Mutating a nanobody against an MgtE intracellular domain-containing protein

The target is a protein from the Parcubacteria group, annotated as containing the intracellular domain of the magnesium transporter MgtE. The sequence used here may be only one domain of it.

Target sequence: MSKQILADLIKEKLGIADLSVEEQEKILLRLEEQILRRATLDILESLPAGEKAELEAIISASDDETIVRFLREKLGVNLDEVMTKTANEHLADLTNSD

Starting nanobody: QVQLVETGGGLVQAGGSLRLSCVASGGISDNYSMGWFRQAPGKERDFVAGIALSSGSTYYQDSVKGRFTISRDNAKNTVYLQMNSLKPEDTAVYYCKAKRSLFPLDGSNPAVWGRGTLVTVSS

The two are predicted to dock like this:
């Protein structure tokens, strides 16, 4: 999921189009950071301890291309699915009064 | 925008110690990984040590394990590299790196680098 697709999803789900551009940008910055953090933690906590440590080492030492290849090929992680699921869950949590 | 400033480089005799500091400004959060890389003359920039800010987990290149220690001070958004038992082979420009830990992975999450600090270890 690209940054623009995530931003569009946030704007749609929260209905913030009537706010000023400055206000929309502040909301997007905060929510994008929260969703990205949640997705990172969800992946790490879904892994056995050995694979978690290996992924953290790769993240520390490598560029995005190497990290994506490692996730897809070695760990079998579907990045778009994780991002879509995490974004929808996070936004639902913010709007769910039940 | 995140900005990084390294300090602590200099000239030291083999066997000596230095402590490098990297001060981050502009919105570092615990969703970042920080670390140190080095570049010797004529070589590519190599990983030295990293720390995941969320977990505090640390990672080291084999050649520096036991001699170098990465640590952090979250109150000041500062990461340190304690370098002990320095060897002439450790001579390099040392760069601090910060990057949002994992996402996004679409090329819009580039690493941020400092300008570097020179470490020279004389025999």
């Amino acid at each position: 999921m690209s940054k623009q697709i995530l931003a569009d999803l946030i704007k749609e789900k929260l209905g913030i189009a009537d706010l000023s551009v400055e206000e929309q940008e502040k909301i997007l910055l905060r929510l994008e950071e929260q969703i990205l953090r949640r997705a990172t933690l969800d992946i790490l906590e879904s892994l056995p301890a050995g694979e978690k440590a290996e992924l953290e080492a790769i993240i520390s030492a490598s560029d995005d291309e190497t990290i994506v290849r490692f996730l897809r090929e070695k760990l079998g992680v579907n990045l778009d699915e994780v991002m879509t699921k995490t974004a929808n869950e996070h936004l639902a949590d913010l709007t769910n009064s039940d | 925008q995140v900005q990084l400033v390294e300090t602590g480089g200099g000239l030291v005799q083999a066997g000596g110690s230095l402590r490098l500091s990297c001060v981050a400004s502009g919105g570092i959060s615990d969703n970042y990984s920080m670390g140190w890389f080095r570049q010797a003359p004529g070589k590519e920039r190599d990983f030295v040590a990293g720390i995941a800010l969320s977990s505090g987990s640390t990672y080291y290149q084999d050649s520096v394990k036991g001699r170098f220690t990465i640590s952090r001070d979250n109150a000041k958004n500062t990461v340190y590299l304690q370098m002990n038992s320095l060897k002439p082979e450790d001579t390099a420009v040392y760069y601090c790196k910060a990057k949002r830990s994992l996402f996004p992975l679409d090329g819009s999450n580039p690493a941020v680098w400092g300008r570097g600090t020179l470490v020279t270890v004389s025999s």

The site is mostly helical. Hydrophobic target residues, including L36, I43, I59, L79 and M83, lie alongside charged ones such as E33, R37, E56 and D64. The starting nanobody meets the hydrophobic surface with its CDR3 loop, while CDR1 reaches target R37 and CDR2 reaches target E56.

All structures and binding outcomes here are computed, not measured. Residues are numbered sequentially along each chain, with no antibody numbering scheme. Mutations are always in the nanobody, and each variant is compared with the template, meaning the best design so far.

1. The first variant is I28->N/Y32->F/S57->G. In CDR1, I28 and Y32 have no lasting contact with the target, and S57 in CDR2 only grazes target E56. This variant is predicted to bind better and becomes the template. The nanobody shifts position: N28 hydrogen-bonds to target E33, F32 rests against target T40, L44 and I59, and G57 makes no contact. Binder L102 gains a backbone hydrogen bond to target T40, while binder L105 leaves target D64, I67 and V68. Removing tyrosine's hydroxyl plausibly suits the ring to a hydrophobic patch, although the mutations share the credit.

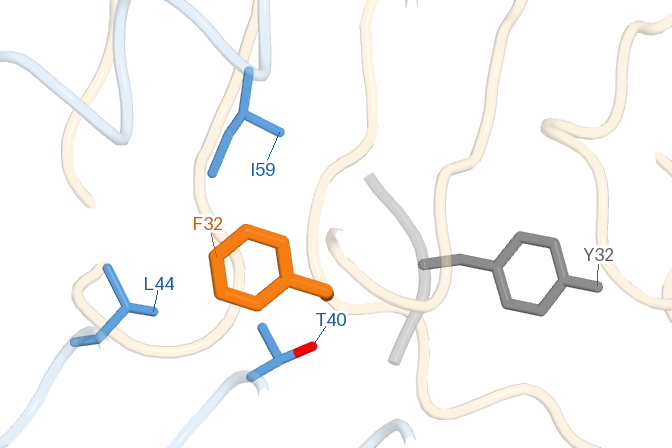
Y32->F beside target T40, L44 and I59, with the old side chain gray, the new one orange and target residues blue. These views use one predicted model apiece and draw its polar contacts as dashes; the text follows the consensus of the predictions, so the two can differ.

2. F32->Y/S33->A changes neighboring CDR1 residues. F32 lies against target T40, L44 and I59, and S33 brushes target I59 and S60. In a word, the prediction is worse, so the template stays. The variant cannot be placed on the target with confidence, which leaves no contacts to interpret. The restored hydroxyl may be unwelcome among nonpolar side chains, but the alanine could also contribute.

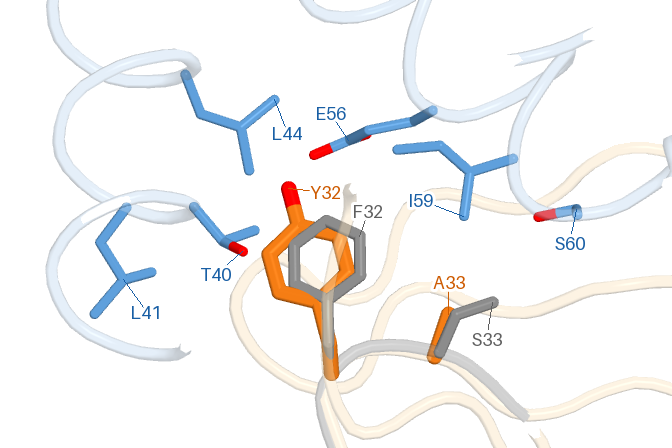
F32->Y/S33->A laid onto the template's position, with target T40, L41, L44, E56, I59 and S60.

3. L102->V/F103->Y/P104->W rewrites the tip of CDR3. L102 contacts target T40, I43 and I59, F103 sits among target L36, A39, L79 and M83, and P104 touches target D64 and V68. The predicted annotation is strongly affinity-reducing, and the template is kept. No reliable complex emerges. Valine shortens a hydrophobic side chain, tyrosine adds polarity, and tryptophan replaces a compact, rigid proline with a bulky ring. Any of these could spoil a close fit.

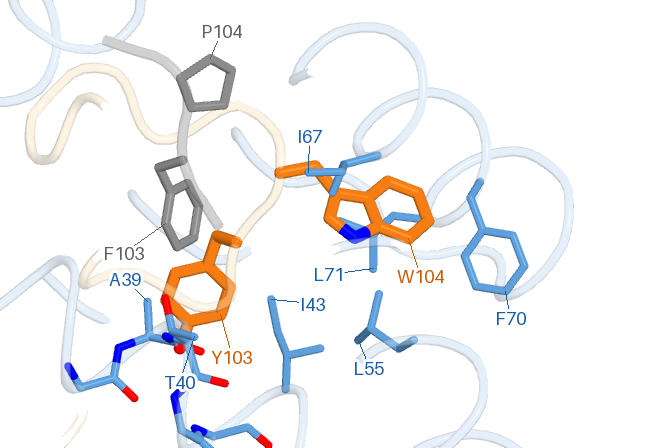
P104->W and F103->Y laid onto the template's position, with target residues including A39, T40, I43, I67 and L71.

4. Y59->E/P110->S alters CDR2 and CDR3. Y59 hydrogen-bonds to target E56 and leans on E56 and A57, while P110 has no regular partner. Relative to the template, this is a stronger predicted binder, and both mutations carry forward. E59 keeps only the contact with target A57, and S110 forms a hydrogen bond to target D64. That bond may explain the gain, since a hydroxyl can donate to a carboxylate and proline cannot. The contacts give no clear reason to prefer glutamate at 59.

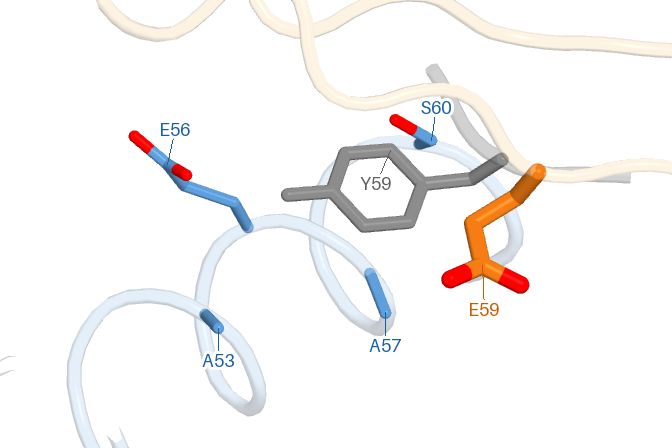
Y59->E with target A53, E56, A57 and S60.

5. Next is G50->E/S110->F. G50 in CDR2 sits at the edge of target S60, and S110 holds its hydrogen bond to target D64. The nanobody bearing these mutations is expected to stick far less well than the template, which remains. Its placement is uncertain. Phenylalanine cannot supply the serine's hydrogen bond, and glutamate may demand room where glycine needed almost none.

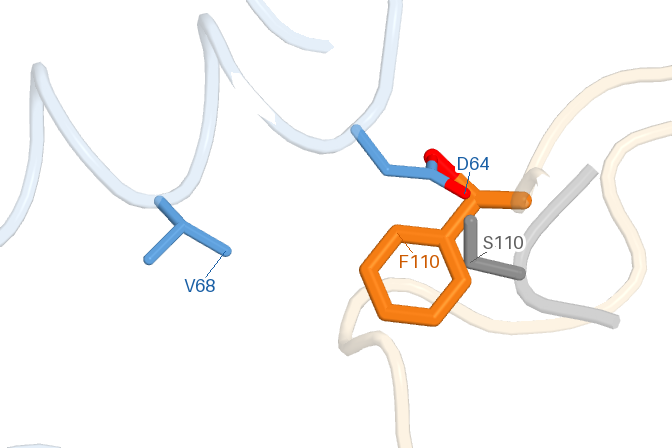
S110->F with target D64 and V68.

6. F32->I/L102->I/S110->D touches CDR1 and CDR3. In the current template F32 covers target R37, T40, L41 and L44, L102 meets target T40, I43 and I59, and S110 bonds to target D64. The variant probably binds about equally, by prediction, and is not adopted. I32 contacts target T40 and I59. I102 keeps the backbone bond to target T40 and trades I43 for I67 and L71, while D110 puts a negative charge near target D64. Both hydrophobic positions appear to tolerate isoleucine, though gains and losses could be cancelling.

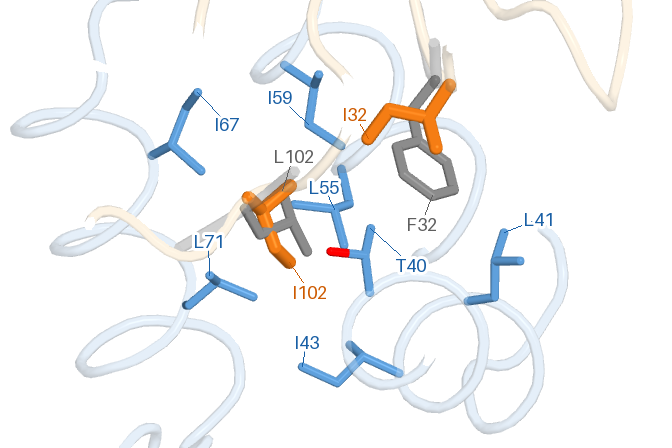
L102->I and F32->I with target T40, L41, I43, L55, I59, I67 and L71.

7. F32->Y/S55->G/D106->E changes a residue in each CDR. F32 rests on target R37, T40, L41 and L44, S55 hydrogen-bonds to target E56, and D106 skims target S2 and K3. The computed verdict is much worse, leaving the template in place. There is no trustworthy model of the complex. Glycine removes the hydroxyl available to target E56, and tyrosine again adds polarity at a hydrophobic contact, so there is more than one plausible cause.

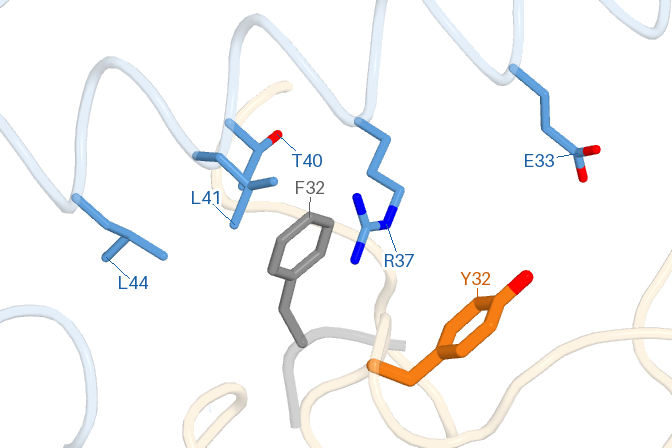
F32->Y laid onto the template's position, with target E33, R37, T40, L41 and L44.

8. K99->S/F103->W lies within CDR3. K99 touches target I59 and forms a salt bridge with target D64, while F103 nestles among target L36, A39, I43, L79, V82 and M83. The pair is predicted to be strongly affinity-reducing and is dropped. The binding arrangement is left unresolved. Serine has neither lysine's reach nor its charge, and tryptophan may be too large for the space that phenylalanine fills.

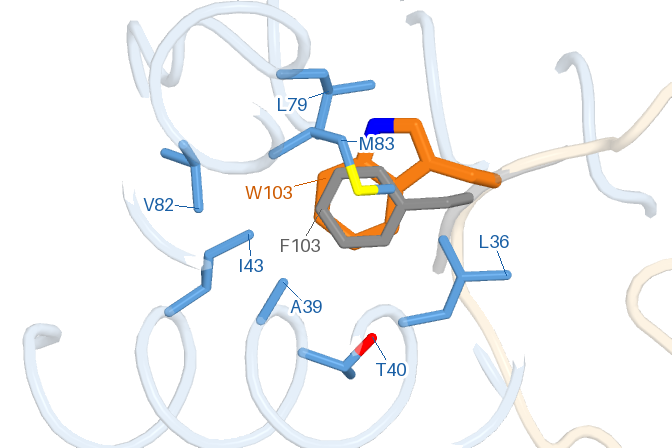
F103->W with target L36, A39, T40, I43, L79, V82 and M83.

9. L105->G/D106->E sits just past the CDR3 tip. L105 contacts target K3 and L36, and D106 lightly touches target S2 and K3. This variant is modelled as a stronger binder and takes over as the template. The G105 backbone hydrogen-bonds to target D64, while E106 has no stable contact. Binder L102 gains target L55, although binder F103 loses target I43 and binder S110 loses its bond to target D64. Glycine's flexibility may let the loop turn its backbone toward the aspartate, but its effect is not separated from that of E106.

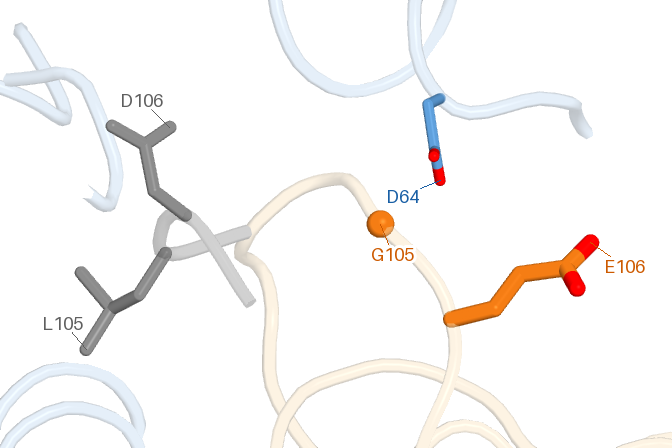
L105->G/D106->E beside target D64, with the previous nanobody laid onto the new position.

10. F32->Y/S33->A returns on the new template, where F32 spans target R37, T40, L41 and L44 and S33 just reaches target I59 and S60. The variant is expected to stick less well than the template and is set aside. This time there are contacts to read: A33 settles against target I59 and S60, but Y32 retains only target L44. The ring's lost packing probably outweighs whatever alanine adds.

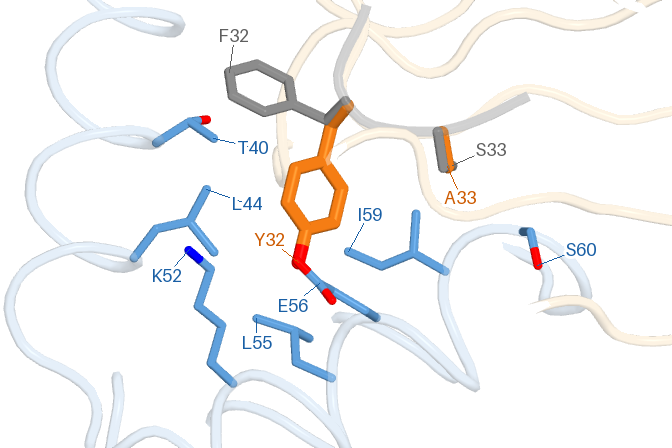
F32->Y/S33->A with target T40, L44, K52, L55, E56, I59 and S60.

11. I51->Q/L102->Y/P104->K combines CDR2 and CDR3 changes. I51 is marginally in contact with target S60. L102 lies against target T40, I43, L55 and I59, and P104 against target D64 and V68. The variant is predicted to bind far worse, so the template stands. No dependable fit is found. Tyrosine may be too large and polar for the leucine's place, and although lysine could pair with target D64, it gives up proline's hold on the loop's shape.

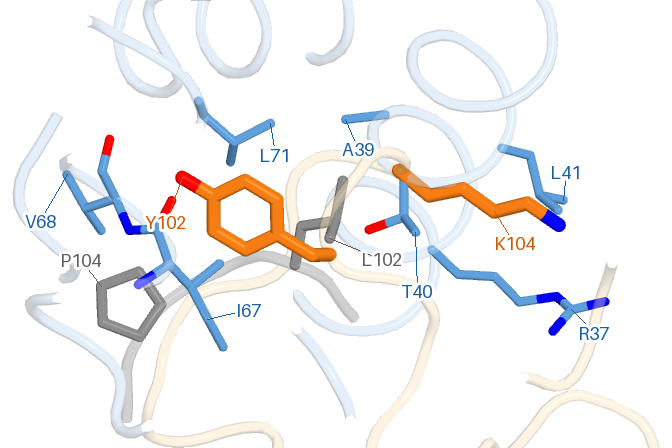
L102->Y and P104->K laid onto the template's position, with target R37, A39, T40, L41, I67, V68 and L71.

12. F32->Y/S101->P alters the CDR1 ring that covers target R37, T40, L41 and L44, along with a CDR3 serine that touches target L36. In short, the prediction is much worse, and neither mutation is kept. The nanobody's position is again in doubt. Proline restricts the backbone right beside binder L102 and could distort the loop tip, adding to any cost of the tyrosine.

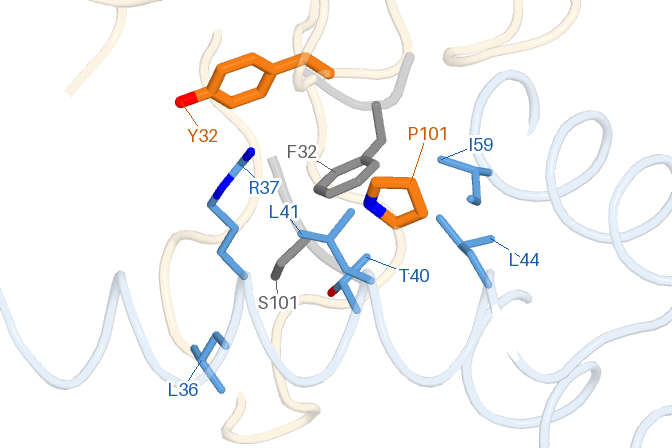
F32->Y/S101->P laid onto the template's position, with target L36, R37, T40, L41, L44 and I59.

13. N28->Q/S108->K works at the rim of the interface. N28 in CDR1 now only grazes target R37, and S108 in CDR3 brushes target L29 and E33. The computed annotation is affinity-reducing, so the template is unchanged. Neither longer side chain finds a lasting partner, and the lysine makes no salt bridge despite the target's many acidic residues. Such faint lost contacts do not really explain the decline.

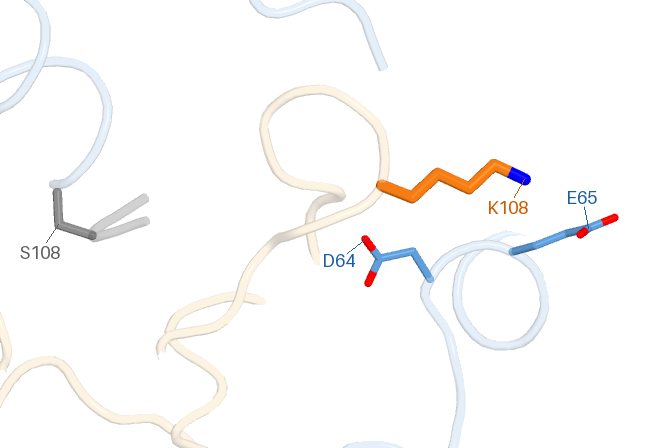
S108->K with target D64 and E65, with the template laid onto the new position.

14. S55->G/E59->Y is confined to CDR2, where S55 hydrogen-bonds to target E56 and E59 rests on target A57. The result is a weaker predicted binder than the template and goes no further. G55 loses touch with the target, Y59 lies against target E56 and A57, and binder F32 slips off target L44. The missing serine hydrogen bond is a likely cost, and the tyrosine's extra packing does not appear to make up for it.

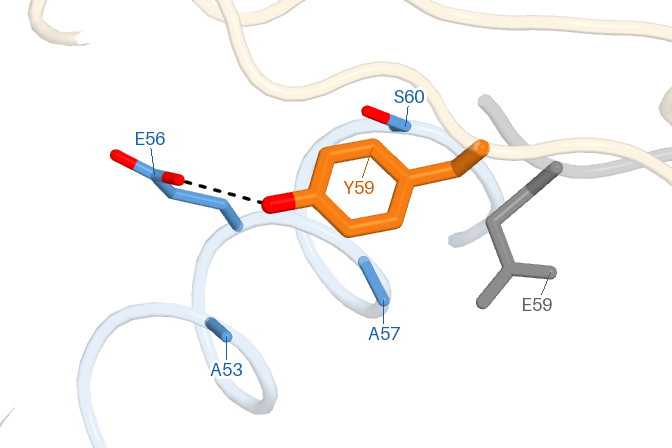
E59->Y with target A53, E56, A57 and S60.

15. S54->N/L102->N introduces asparagine in CDR2 and CDR3. S54 only skims target E56, whereas L102 sits among target T40, I43, L55 and I59 and bonds to T40 through its backbone. This nanobody is expected to stick far less well than the template, which is retained. It yields no convincing complex. Position 102 is the likelier cause: asparagine is near leucine in size, but burying its amide among nonpolar groups is costly.

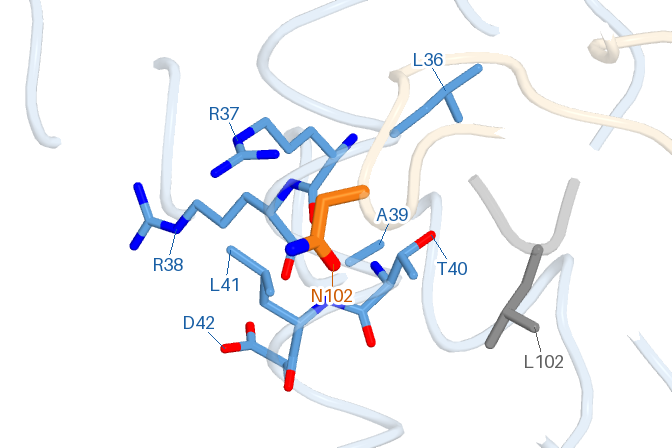
L102->N laid onto the template's position, with target residues L36 through D42.

16. S29->N/N109->R changes a CDR1 serine with no consistent contact and a CDR3 asparagine that touches target E33 and L36. The variant is predicted to bind better and becomes the template. N29 lightly meets target R37, and R109 lies along target K3 and L36. Arginine's long side chain may offer more surface for packing. No salt bridge appears, so the gain cannot simply be assigned to charge pairing, or to either mutation alone.

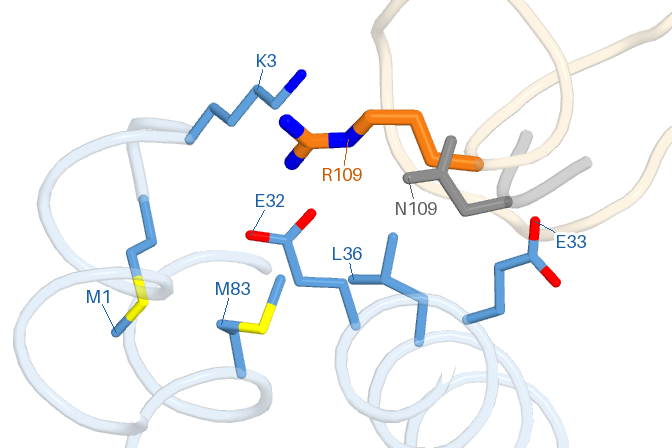
N109->R with target M1, K3, E32, E33, L36 and M83.

17. S33->L/S55->G/S101->T replaces a serine in each CDR. S33 grazes target I59 and S60, S55 hydrogen-bonds to target E56, and S101 touches target L36. The predicted outcome, put briefly, is much worse, and the template stays. L33 presses on target I59 and S60, T101 reaches target L36 and R37, and G55 scarcely meets target E56. Meanwhile binder F32 loses target R37 and L41, binder L102 loses target L71, and binder R100 comes near the like charge of target R37. The added bulk seems to displace more valuable contacts, on top of the lost hydrogen bond.

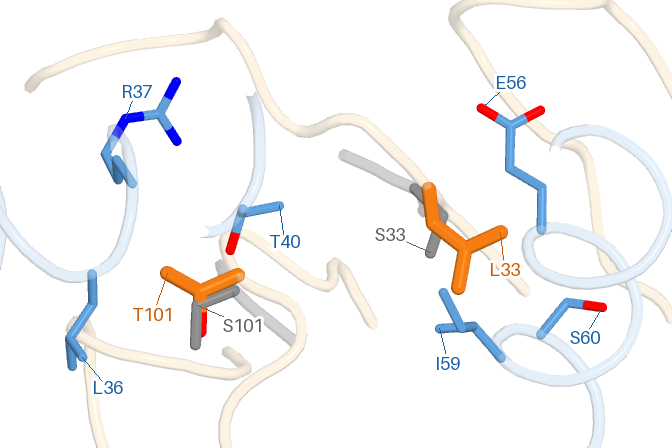
S101->T and S33->L with target L36, R37, T40, E56, I59 and S60.

18. S33->E/F103->W changes the serine beside target I59 and S60 and the ring held by target L36, A39, L79 and M83. The pair is computed to be strongly affinity-reducing and is not carried forward. No credible arrangement is obtained. Tryptophan at 103 has now fared badly with different accompanying mutations, which supports a size limit, though a charged glutamate near target I59 could also hurt.

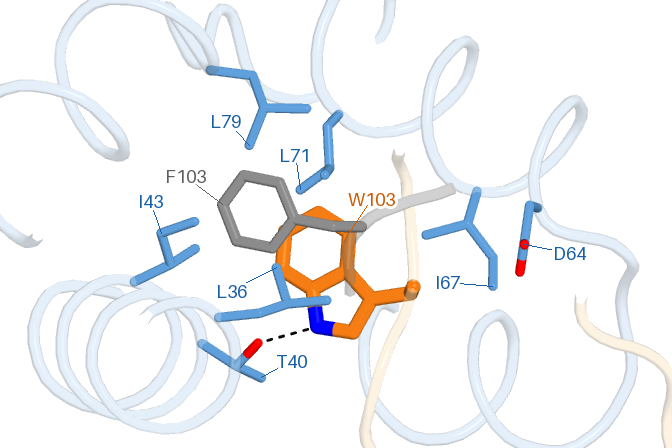
F103->W with target L36, T40, I43, D64, I67, L71 and L79.

19. F32->Y/E59->Y restores both starting tyrosines. F32 contacts target R37, T40, L41 and L44, and E59 contacts target A57. Against the template, this is a far weaker predicted binder and is discarded. Y32 hydrogen-bonds to the backbone of target R37 but loses L44, and Y59 regains its bond to target E56. Elsewhere, binder L102 loses target L55, G105 loses its bond to target D64, and R109 loses target K3. Satisfying the tyrosines may pull CDR3 out of place, a reminder that new hydrogen bonds need not improve the whole interface.

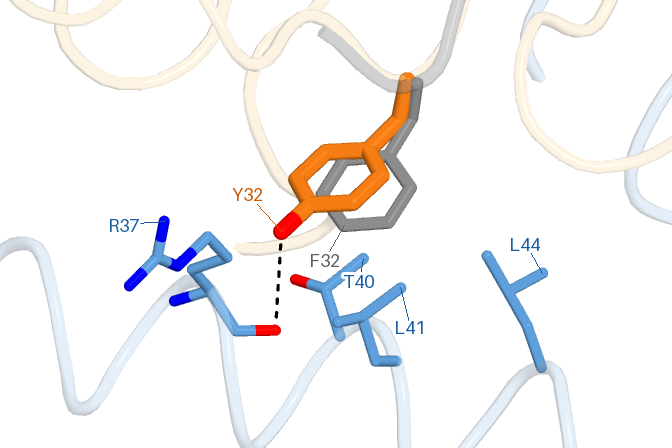
F32->Y with target R37, T40, L41 and L44.

The best design overall is variant 16, which carries I28->N/S29->N/Y32->F/S57->G/Y59->E/L105->G/D106->E/N109->R/P110->S. It is predicted to bind far better than the starting nanobody, and its interface is modelled with confidence.

Final nanobody: QVQLVETGGGLVQAGGSLRLSCVASGGNNDNFSMGWFRQAPGKERDFVAGIALSSGGTEYQDSVKGRFTISRDNAKNTVYLQMNSLKPEDTAVYYCKAKRSLFPGEGSRSAVWGRGTLVTVSS

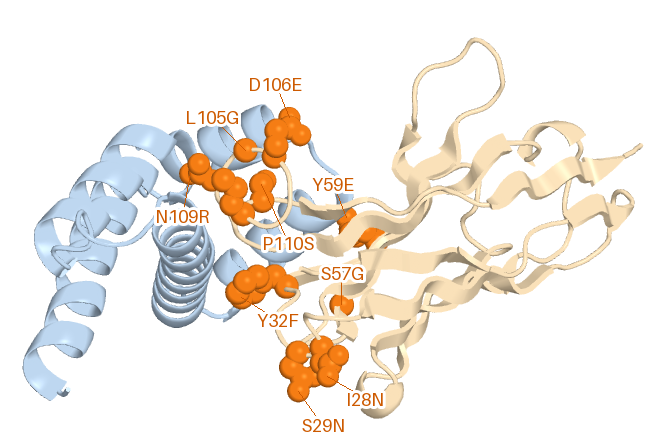
The final complex, with the target pale blue, the nanobody pale orange and side chains that differ from the start as orange spheres.

The predictions favor a closely fitted hydrophobic core. Binder L102 lies against target T40, I43, L55, I59 and L71, binder F103 against target L36, A39, L79 and M83, and binder P104 against target D64 and V68. In CDR1, F32 covers target R37, T40, L41 and L44. Positions 32 and 102 seem to need nonpolar side chains, with isoleucine tolerated in combination, and no variant that replaced F103 or P104 held up.

Around that core, the predictions favor well-placed polar partners: binder K99 and the G105 backbone for target D64, binder S55 for target E56, and the backbones of binder D30 and L102 for target R37 and T40. They also favor small residues at binder positions 33 and 101, glutamate over tyrosine at 59, and arginine at 109 alongside target K3 and L36.

They disfavor tyrosine at binder position 32, polar side chains at 102, larger rings at 103, glycine at 55, and bulk or charge at 33. Because every variant combines mutations, these preferences are inferences, firmest where the same change recurs with different partners.